The target was 1-pyrroline-5-carboxylate dehydrogenase from a Betaproteobacteria bacterium.

Target sequence: MLTGLLANPLYVRVRKNQFRVRSLESAKEATFDAQPPFTTARLLIGQFLAAESALKRAVKEMSKGGIFAVSPQVLIQPLEMLEGGLSEVEERALREVAMGAGASKVVVWVGRELTDAEVRDKLSGK

Starting nanobody, numbered sequentially along the chain: QVQLQESGGGLVQPGGSLRLSCAASGSIKDIFYMGWYRQPPGKQREWVATIFYNGEPDYADSVKGRFAISRDNAKNTVYLQMNDLKPEDTAVYYCNAVRNGKESWGQGTQVTVSS

Here is the predicted structure of the unmutated complex.
Amino acid sequence: MLTGLLANPLYVRVRKNQFRVRSLESAKEATFDAQPPFTTARLLIGQFLAAESALKRAVKEMSKGGIFAVSPQVLIQPLEMLEGGLSEVEERALREVAMGAGASKVVVWVGRELTDAEVRDKLSGK
Amino acid sequence: QVQLQESGGGLVQPGGSLRLSCAASGSIKDIFYMGWYRQPPGKQREWVATIFYNGEPDYADSVKGRFAISRDNAKNTVYLQMNDLKPEDTAVYYCNAVRNGKESWGQGTQVTVSS
């Protein structure tokens, strides 16, 4: 167990009605389309329960094969619907969805897509 | 968990109005998400409207402009004002809340729009 300060780090990228989830431990990466959809005309995460359900399934799938079931540490990054920046409601919706999906720690990131090392740095508080 | 109780449903003619209430058993001030879903006869439950902790609303396209969601933190109650009701609005309406990632649901109130 040499992952240092992070337990089950996941990089979650959010597009309309979709989560792309990468496990930093396994380097496995997959895309999960939401059913039902969660994006509304106004908000990327508009239908909260639909988004939570989809991410919960994604986290469960991406955590298979581990010897220890540990709560993930999630960096979540919206990639769409960012005109005018990320509002307080939008940021909190991302945090709450990741928490509802089982995350023990959540970092919301807006900006360019990140490397695994950068994701680890942000989850560790750097 | 928050206990939720809906009221205000009933029978109304097309073009009419109803106001639904969702009373919570405790403070809703810091509840991130409260909202309304509905289940039409023979169909799956569908989202209607959301009100966030800061009072900002969001609506399904089918009800935008006709329905208004609001919250009264002092009364621990969320309202759904439904105007210009149509037969397709007939459904059991459910109130919902999410606190700390855990959902709570009311038992539902029937709304029937029929001539």

All structures and outcomes described here are a structural model's predictions, plausible but untested by experiment.

## Round 1: G101K

With G101K in CDR3, the nanobody was predicted to bind far more weakly than the starting design, which remained the baseline. G101 had only grazed target E52, E96 and G100, and the lysine variant could not be placed reliably. The loop may have needed glycine's small size or backbone freedom beside this target helix.

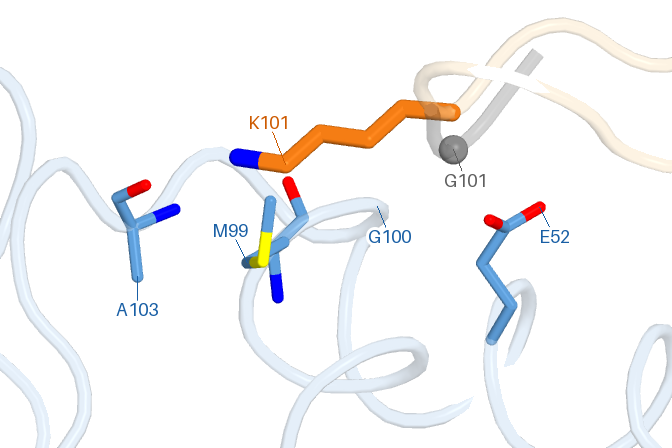
G101K laid onto the earlier design's pose, with the old residue gray, the new side chain orange and target E52, M99, G100 and A103 blue. In every panel, a dashed line is a polar contact in that particular model; the text counts only contacts that most of the models share.

## Round 2: F32Y and E56G

Pairing F32Y in CDR1 with E56G in CDR2 made predicted binding much weaker, and both were dropped. F32 had rested against target F48, R92, A93 and E96, while E56 had formed a salt bridge with target R42. No dependable pose emerged for the variant, so the added hydroxyl, the deleted side chain or both could have been responsible.

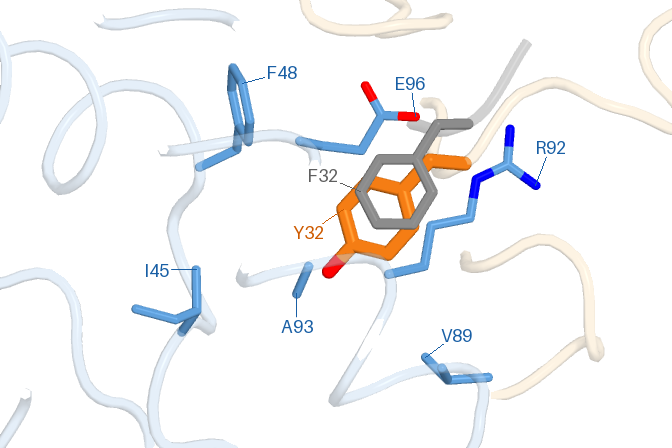
F32Y with target I45, F48, V89, R92, A93 and E96.

## Round 3: P57T

The CDR2 replacement P57T left predicted binding about the same and was not kept. Threonine preserved proline's backbone hydrogen bond to target R42, although neighboring binder D58 lost contact with target L43. A bond made through the main chain plausibly depended little on the side chain.

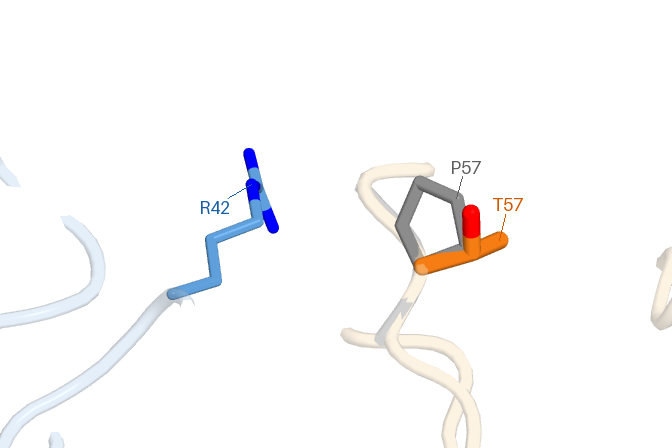
P57T beside target R42.

## Round 4: E56L

A variant carrying E56L was predicted to bind about as tightly as the baseline, which stayed in place. The salt bridge to target R42 gave way to leucine packing against target R42 and V89. Arginine has a nonpolar stem as well as a charged tip, and the new packing may have offset the lost charge pair.

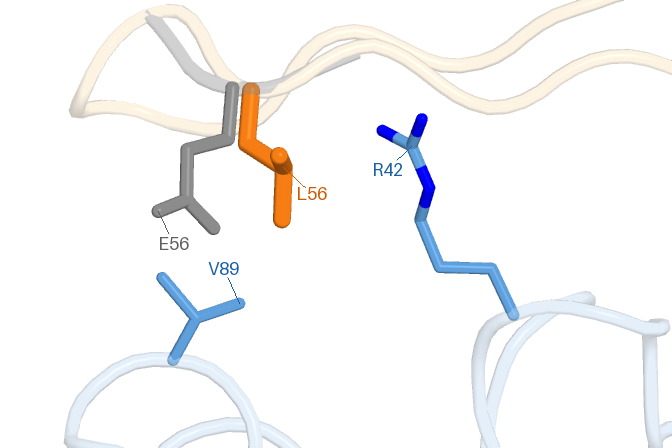
E56L with target R42 and V89.

## Round 5: F52Y

F52Y in CDR2 made no clear difference to predicted binding and was set aside. Phenylalanine had touched target L43 and V89, whereas tyrosine kept only V89. Elsewhere, binder N100 gained a backbone hydrogen bond to target E96, binder Y53 lost its hydrogen bond to target E88, and binder D58 parted from target L43. These shifts may have roughly balanced.

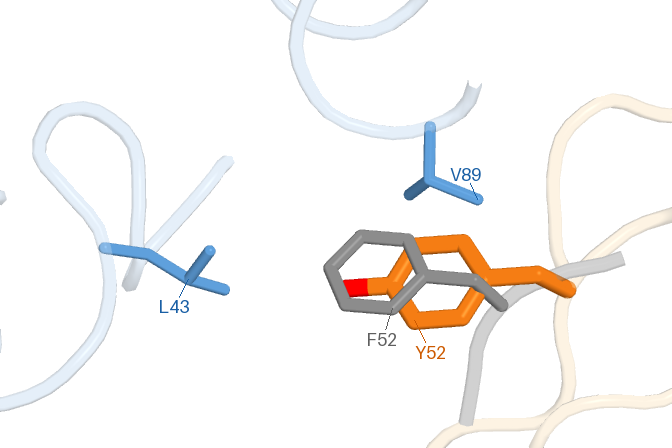
F52Y with target L43 and V89.

## Round 6: E103T

With E103T in CDR3, the design was predicted to bind more tightly and became the baseline. Both side chains lay against target L49, but a short, uncharged threonine probably suited that leucine better than glutamate did. Binder F32 and Y53 also reached target V89, and binder N100 gained a backbone hydrogen bond to target E96. Meanwhile, binder F32 lost contact with target F48, as did binder D58 with target L43, so the benefit may have involved a wider resettling.

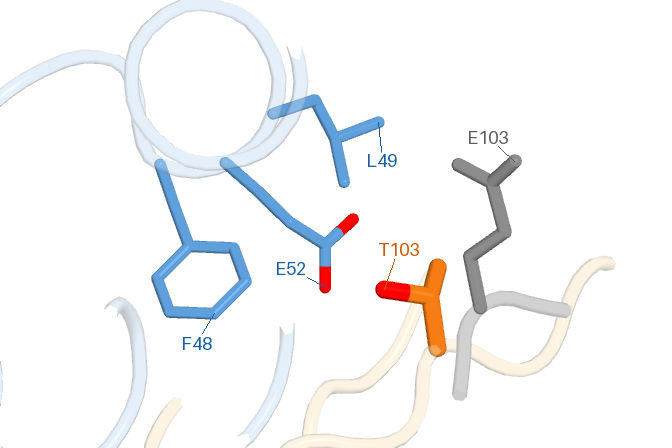
E103T with target F48, L49 and E52.

## Round 7: E56L and P57T

E56L and P57T together gave a design predicted to bind far more tightly, and both joined E103T in the baseline. L56 traded the salt bridge with target R42 for packing against R42 and L43, while T57 retained the backbone hydrogen bond to R42.

Each replacement had been neutral alone in the starting design. The gain could have depended on their pairing, on the presence of T103, or on both, and the contacts did not explain its size.

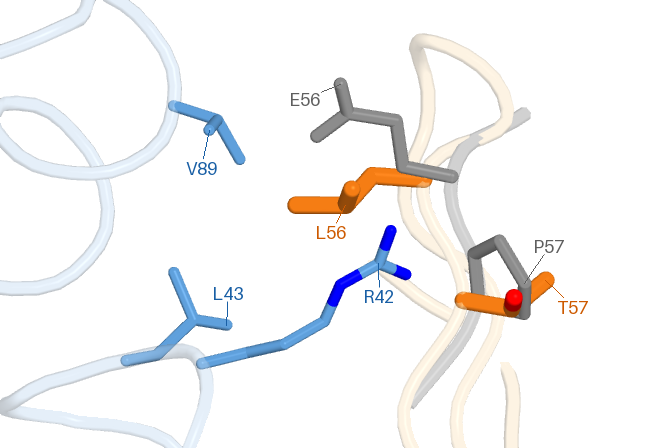
E56L and P57T with target R42, L43 and V89.

## Round 8: T57S and D58G

Predicted binding became far weaker with T57S and D58G in CDR2, and neither was retained. In the baseline, T57 had made its backbone bond to target R42, and D58 had hydrogen-bonded to target T40 while lying against T40 and R42. The variant had no trustworthy placement. Removing the aspartate and loosening the backbone with glycine was a plausible cause, but the serine's share could not be separated.

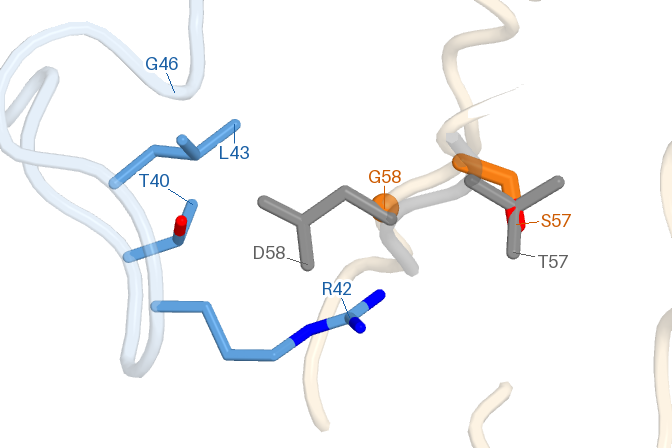
T57S and D58G with target T40, R42, L43 and G46.

## Round 9: Y33L

The CDR1 replacement Y33L was predicted to tighten binding and was carried forward. Leucine sat against target F48, just as tyrosine had, and binder N54 gained contact with target V89. A smaller, wholly nonpolar side chain may have covered the phenylalanine while letting nearby CDR2 settle closer.

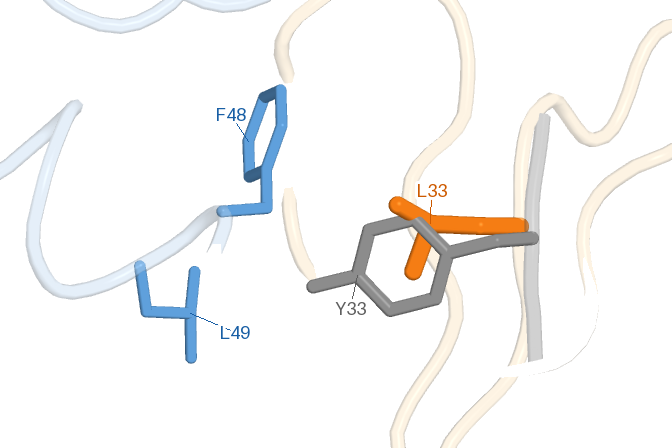
Y33L with target F48 and L49.

## Round 10: F52S and Y53F

The variant combining F52S and Y53F in CDR2 was predicted to bind more weakly and was discarded. S52 kept contact with target V89 but not L43. F53 could not make tyrosine's hydrogen bond to target E88, though it leaned on E88, V89 and R92. Binder F32 and N54 also lost target V89, and binder D58 lost target R42. Removing the ring at 52 may have undermined the surrounding packing, although neither replacement was tried alone.

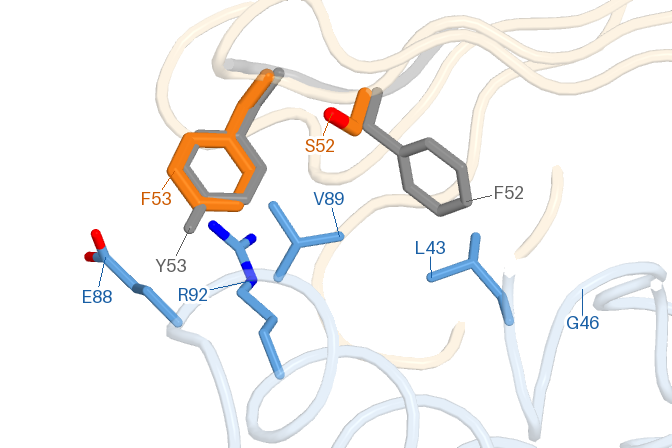
F52S and Y53F with target L43, G46, E88, V89 and R92.

## Round 11: F32L and Y53F

Predicted binding held about level with F32L and Y53F, so the baseline stood. In that baseline F32 touched target F48, V89, R92, A93 and E96, and leucine kept F48, R92 and E96. F53 again exchanged the hydrogen bond to target E88 for broader packing. Neither that bond nor a ring at 32 appeared essential, though one replacement could have compensated for the other.

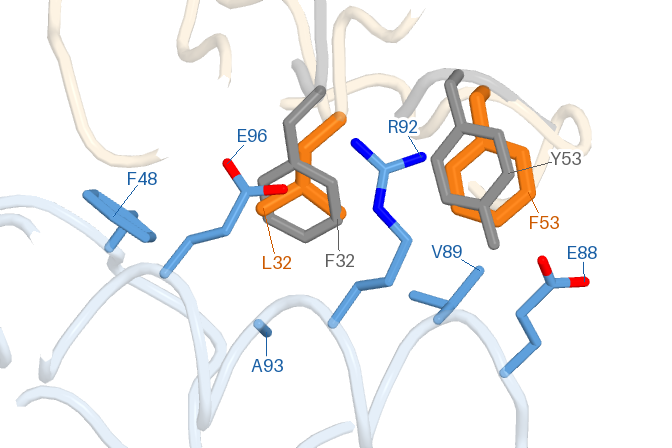
F32L and Y53F with target F48, E88, V89, R92, A93 and E96.

## Round 12: I31D

I31D in CDR1 weakened predicted binding and was rejected. Isoleucine had only brushed target R92, and aspartate found no lasting partner on the target. Binder D30 lost its backbone hydrogen bond to R92, and binder N54 lost contact with target V89. I31 may have supported the loop's shape, which a second negative charge next to D30 could have disturbed.

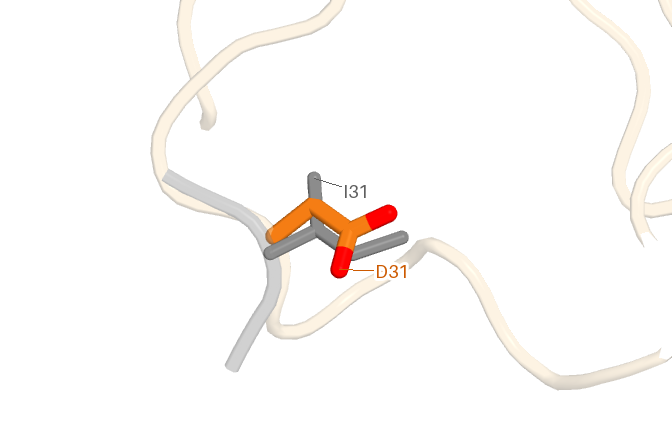
I31D, with no target residue near enough to be drawn.

## Round 13: F32Y and Y53I

With F32Y and Y53I, the nanobody was predicted to bind much more weakly, and the baseline was unchanged. Y32 hydrogen-bonded to the backbone of target V89 and A93 but lost phenylalanine's contact with target F48. I53 merely skimmed target R92, giving up tyrosine's bond to E88 and its packing against V89. Burying a hydroxyl against a helix may have cost more than the new bonds returned, but the missing ring at 53 was also a candidate.

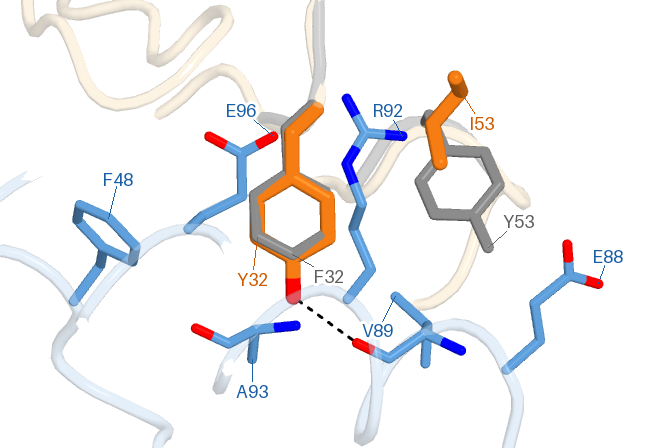
F32Y and Y53I with target F48, E88, V89, R92, A93 and E96.

## Round 14: F32H

Weaker binding was predicted for F32H alone, so phenylalanine stayed. Histidine still met target R92, A93 and E96 but no longer reached F48 or V89. Its smaller, more polar ring was probably a poorer match for this hydrophobic patch, a reading consistent with the tolerated leucine variant and both unfavorable tyrosine variants.

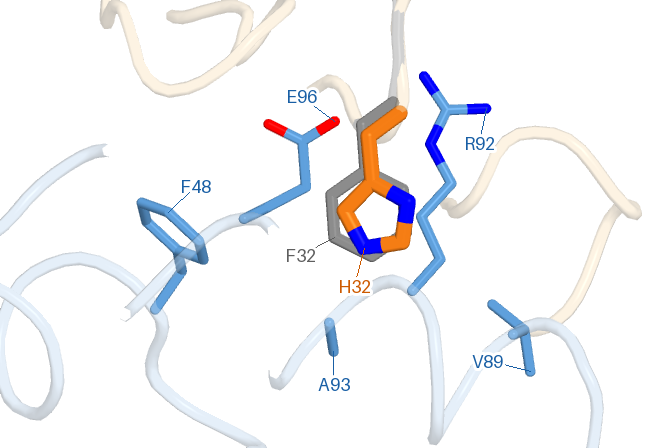
F32H with target F48, V89, R92, A93 and E96.

## Round 15: F52H

F52H was predicted to bind about as well as the baseline and was not adopted. Histidine held on to target V89 and gave up L43, as tyrosine had in round 5. Contact with L43 from this position therefore seemed dispensable. Its loss alone was unlikely to explain round 10, where serine had also removed the bulk of a ring.

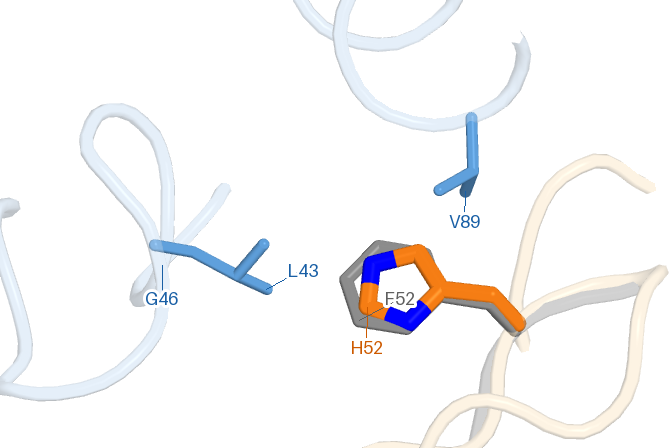
F52H with target L43, G46 and V89.

## Round 16: R99S

The CDR3 replacement R99S had no appreciable effect on predicted binding, and arginine was retained. Both residues made only glancing contact with target E96. Despite their opposite charges, binder R99 and target E96 had formed no steady salt bridge, so there was probably little to lose.

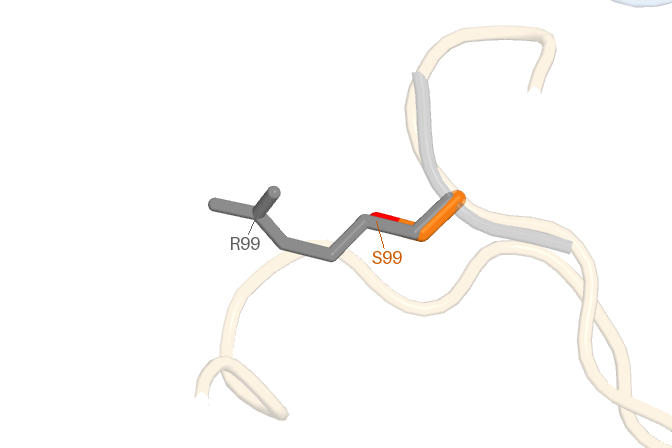
R99S, with no target residue close enough to show.

## Round 17: F52Y and N96Q

Combining F52Y with N96Q in CDR3 left predicted binding essentially unchanged, and neither entered the baseline. Y52 kept the packing against target L43 and V89 and added a hydrogen bond to the backbone of target G46. Binder N96 had lightly touched target L49, and glutamine did the same with F48 and L49. Framework Y37 gained a hydrogen bond to the backbone of target L49, but binder F32 lost target F48 and binder N54 lost target V89. The added bonds may only have made up for lost packing.

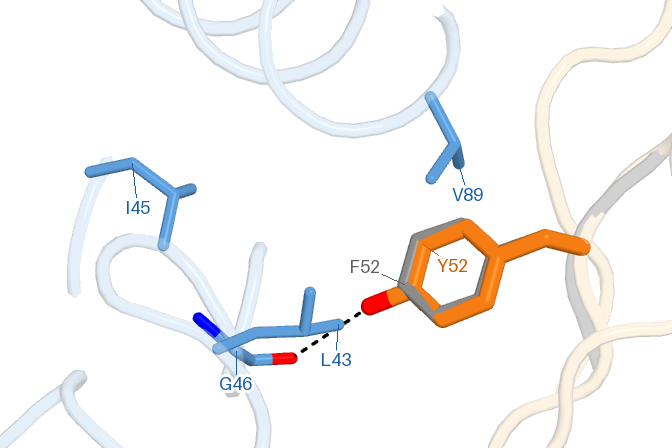
F52Y with target L43, I45, G46 and V89.

## Round 18: N54Y

With N54Y in CDR2, the design was predicted to bind more weakly, and the replacement was dropped. Asparagine had touched target V89, and tyrosine reached both V89 and E88. Adjacent binder Y53, however, shifted its packing from target V89 to R92. The larger side chain may have crowded its neighbor out of a better position.

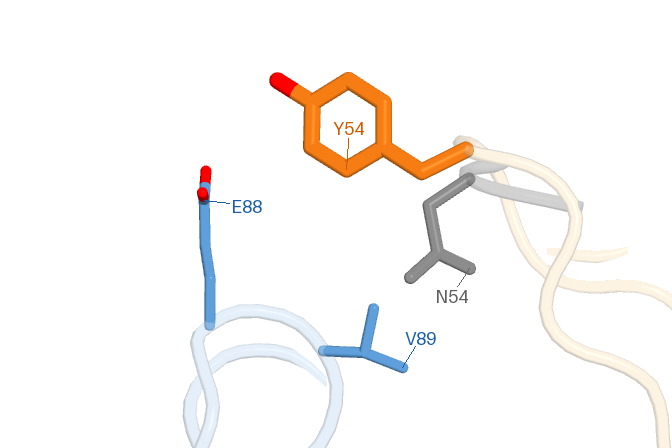
N54Y with target E88 and V89.

## Final design and what the predictions favored

The best design was the baseline set in round 9, carrying Y33L, E56L, P57T and E103T. It was predicted to bind far more tightly than the starting nanobody, with a confidently modelled interface.

Final sequence: QVQLQESGGGLVQPGGSLRLSCAASGSIKDIFLMGWYRQPPGKQREWVATIFYNGLTDYADSVKGRFAISRDNAKNTVYLQMNDLKPEDTAVYYCNAVRNGKTSWGQGTQVTVSS

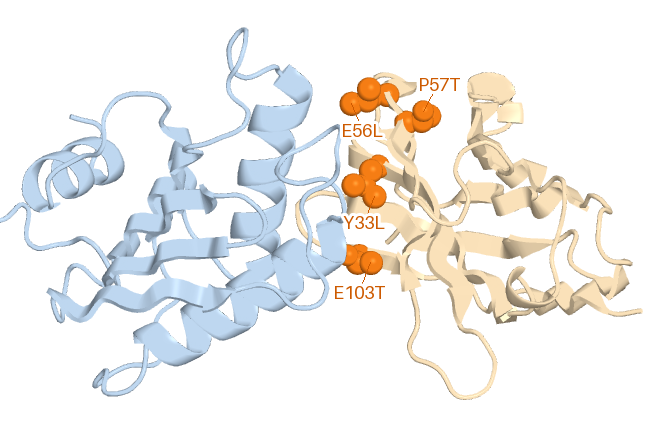
The whole final complex, with the target pale blue, the binder pale orange and the side chains that differ from the start as orange spheres.

The predictions favored uncharged, largely nonpolar cover for target F48, L49 and V89. On the binder, that meant phenylalanine at 32 (leucine was tolerated alongside Y53F), leucine at 33 and threonine rather than glutamate at 103. Binder V98 also covered target F48, while framework Y37 and W105 met target L49 and framework W47 met target T40 and Q47, though none of these was varied.

In CDR2, the better designs kept rings at 52 and 53 against target V89, with phenylalanine, tyrosine or histidine all acceptable at 52. Along the target loop from T40 to L43, the predictions favored binder L56 and T57 together, with D58 retained to hydrogen-bond to T40. Backbone hydrogen bonds tied binder D30 to target R92, T57 to target R42, and N100 and G101 to target E96.

The predictions argued against lysine at binder position 101, aspartate at 31, histidine at 32 and tyrosine at 54. Tyrosine at 32, serine at 52 or 57, isoleucine at 53 and glycine at 56 or 58 also warranted caution, although each was tried only as part of a pair.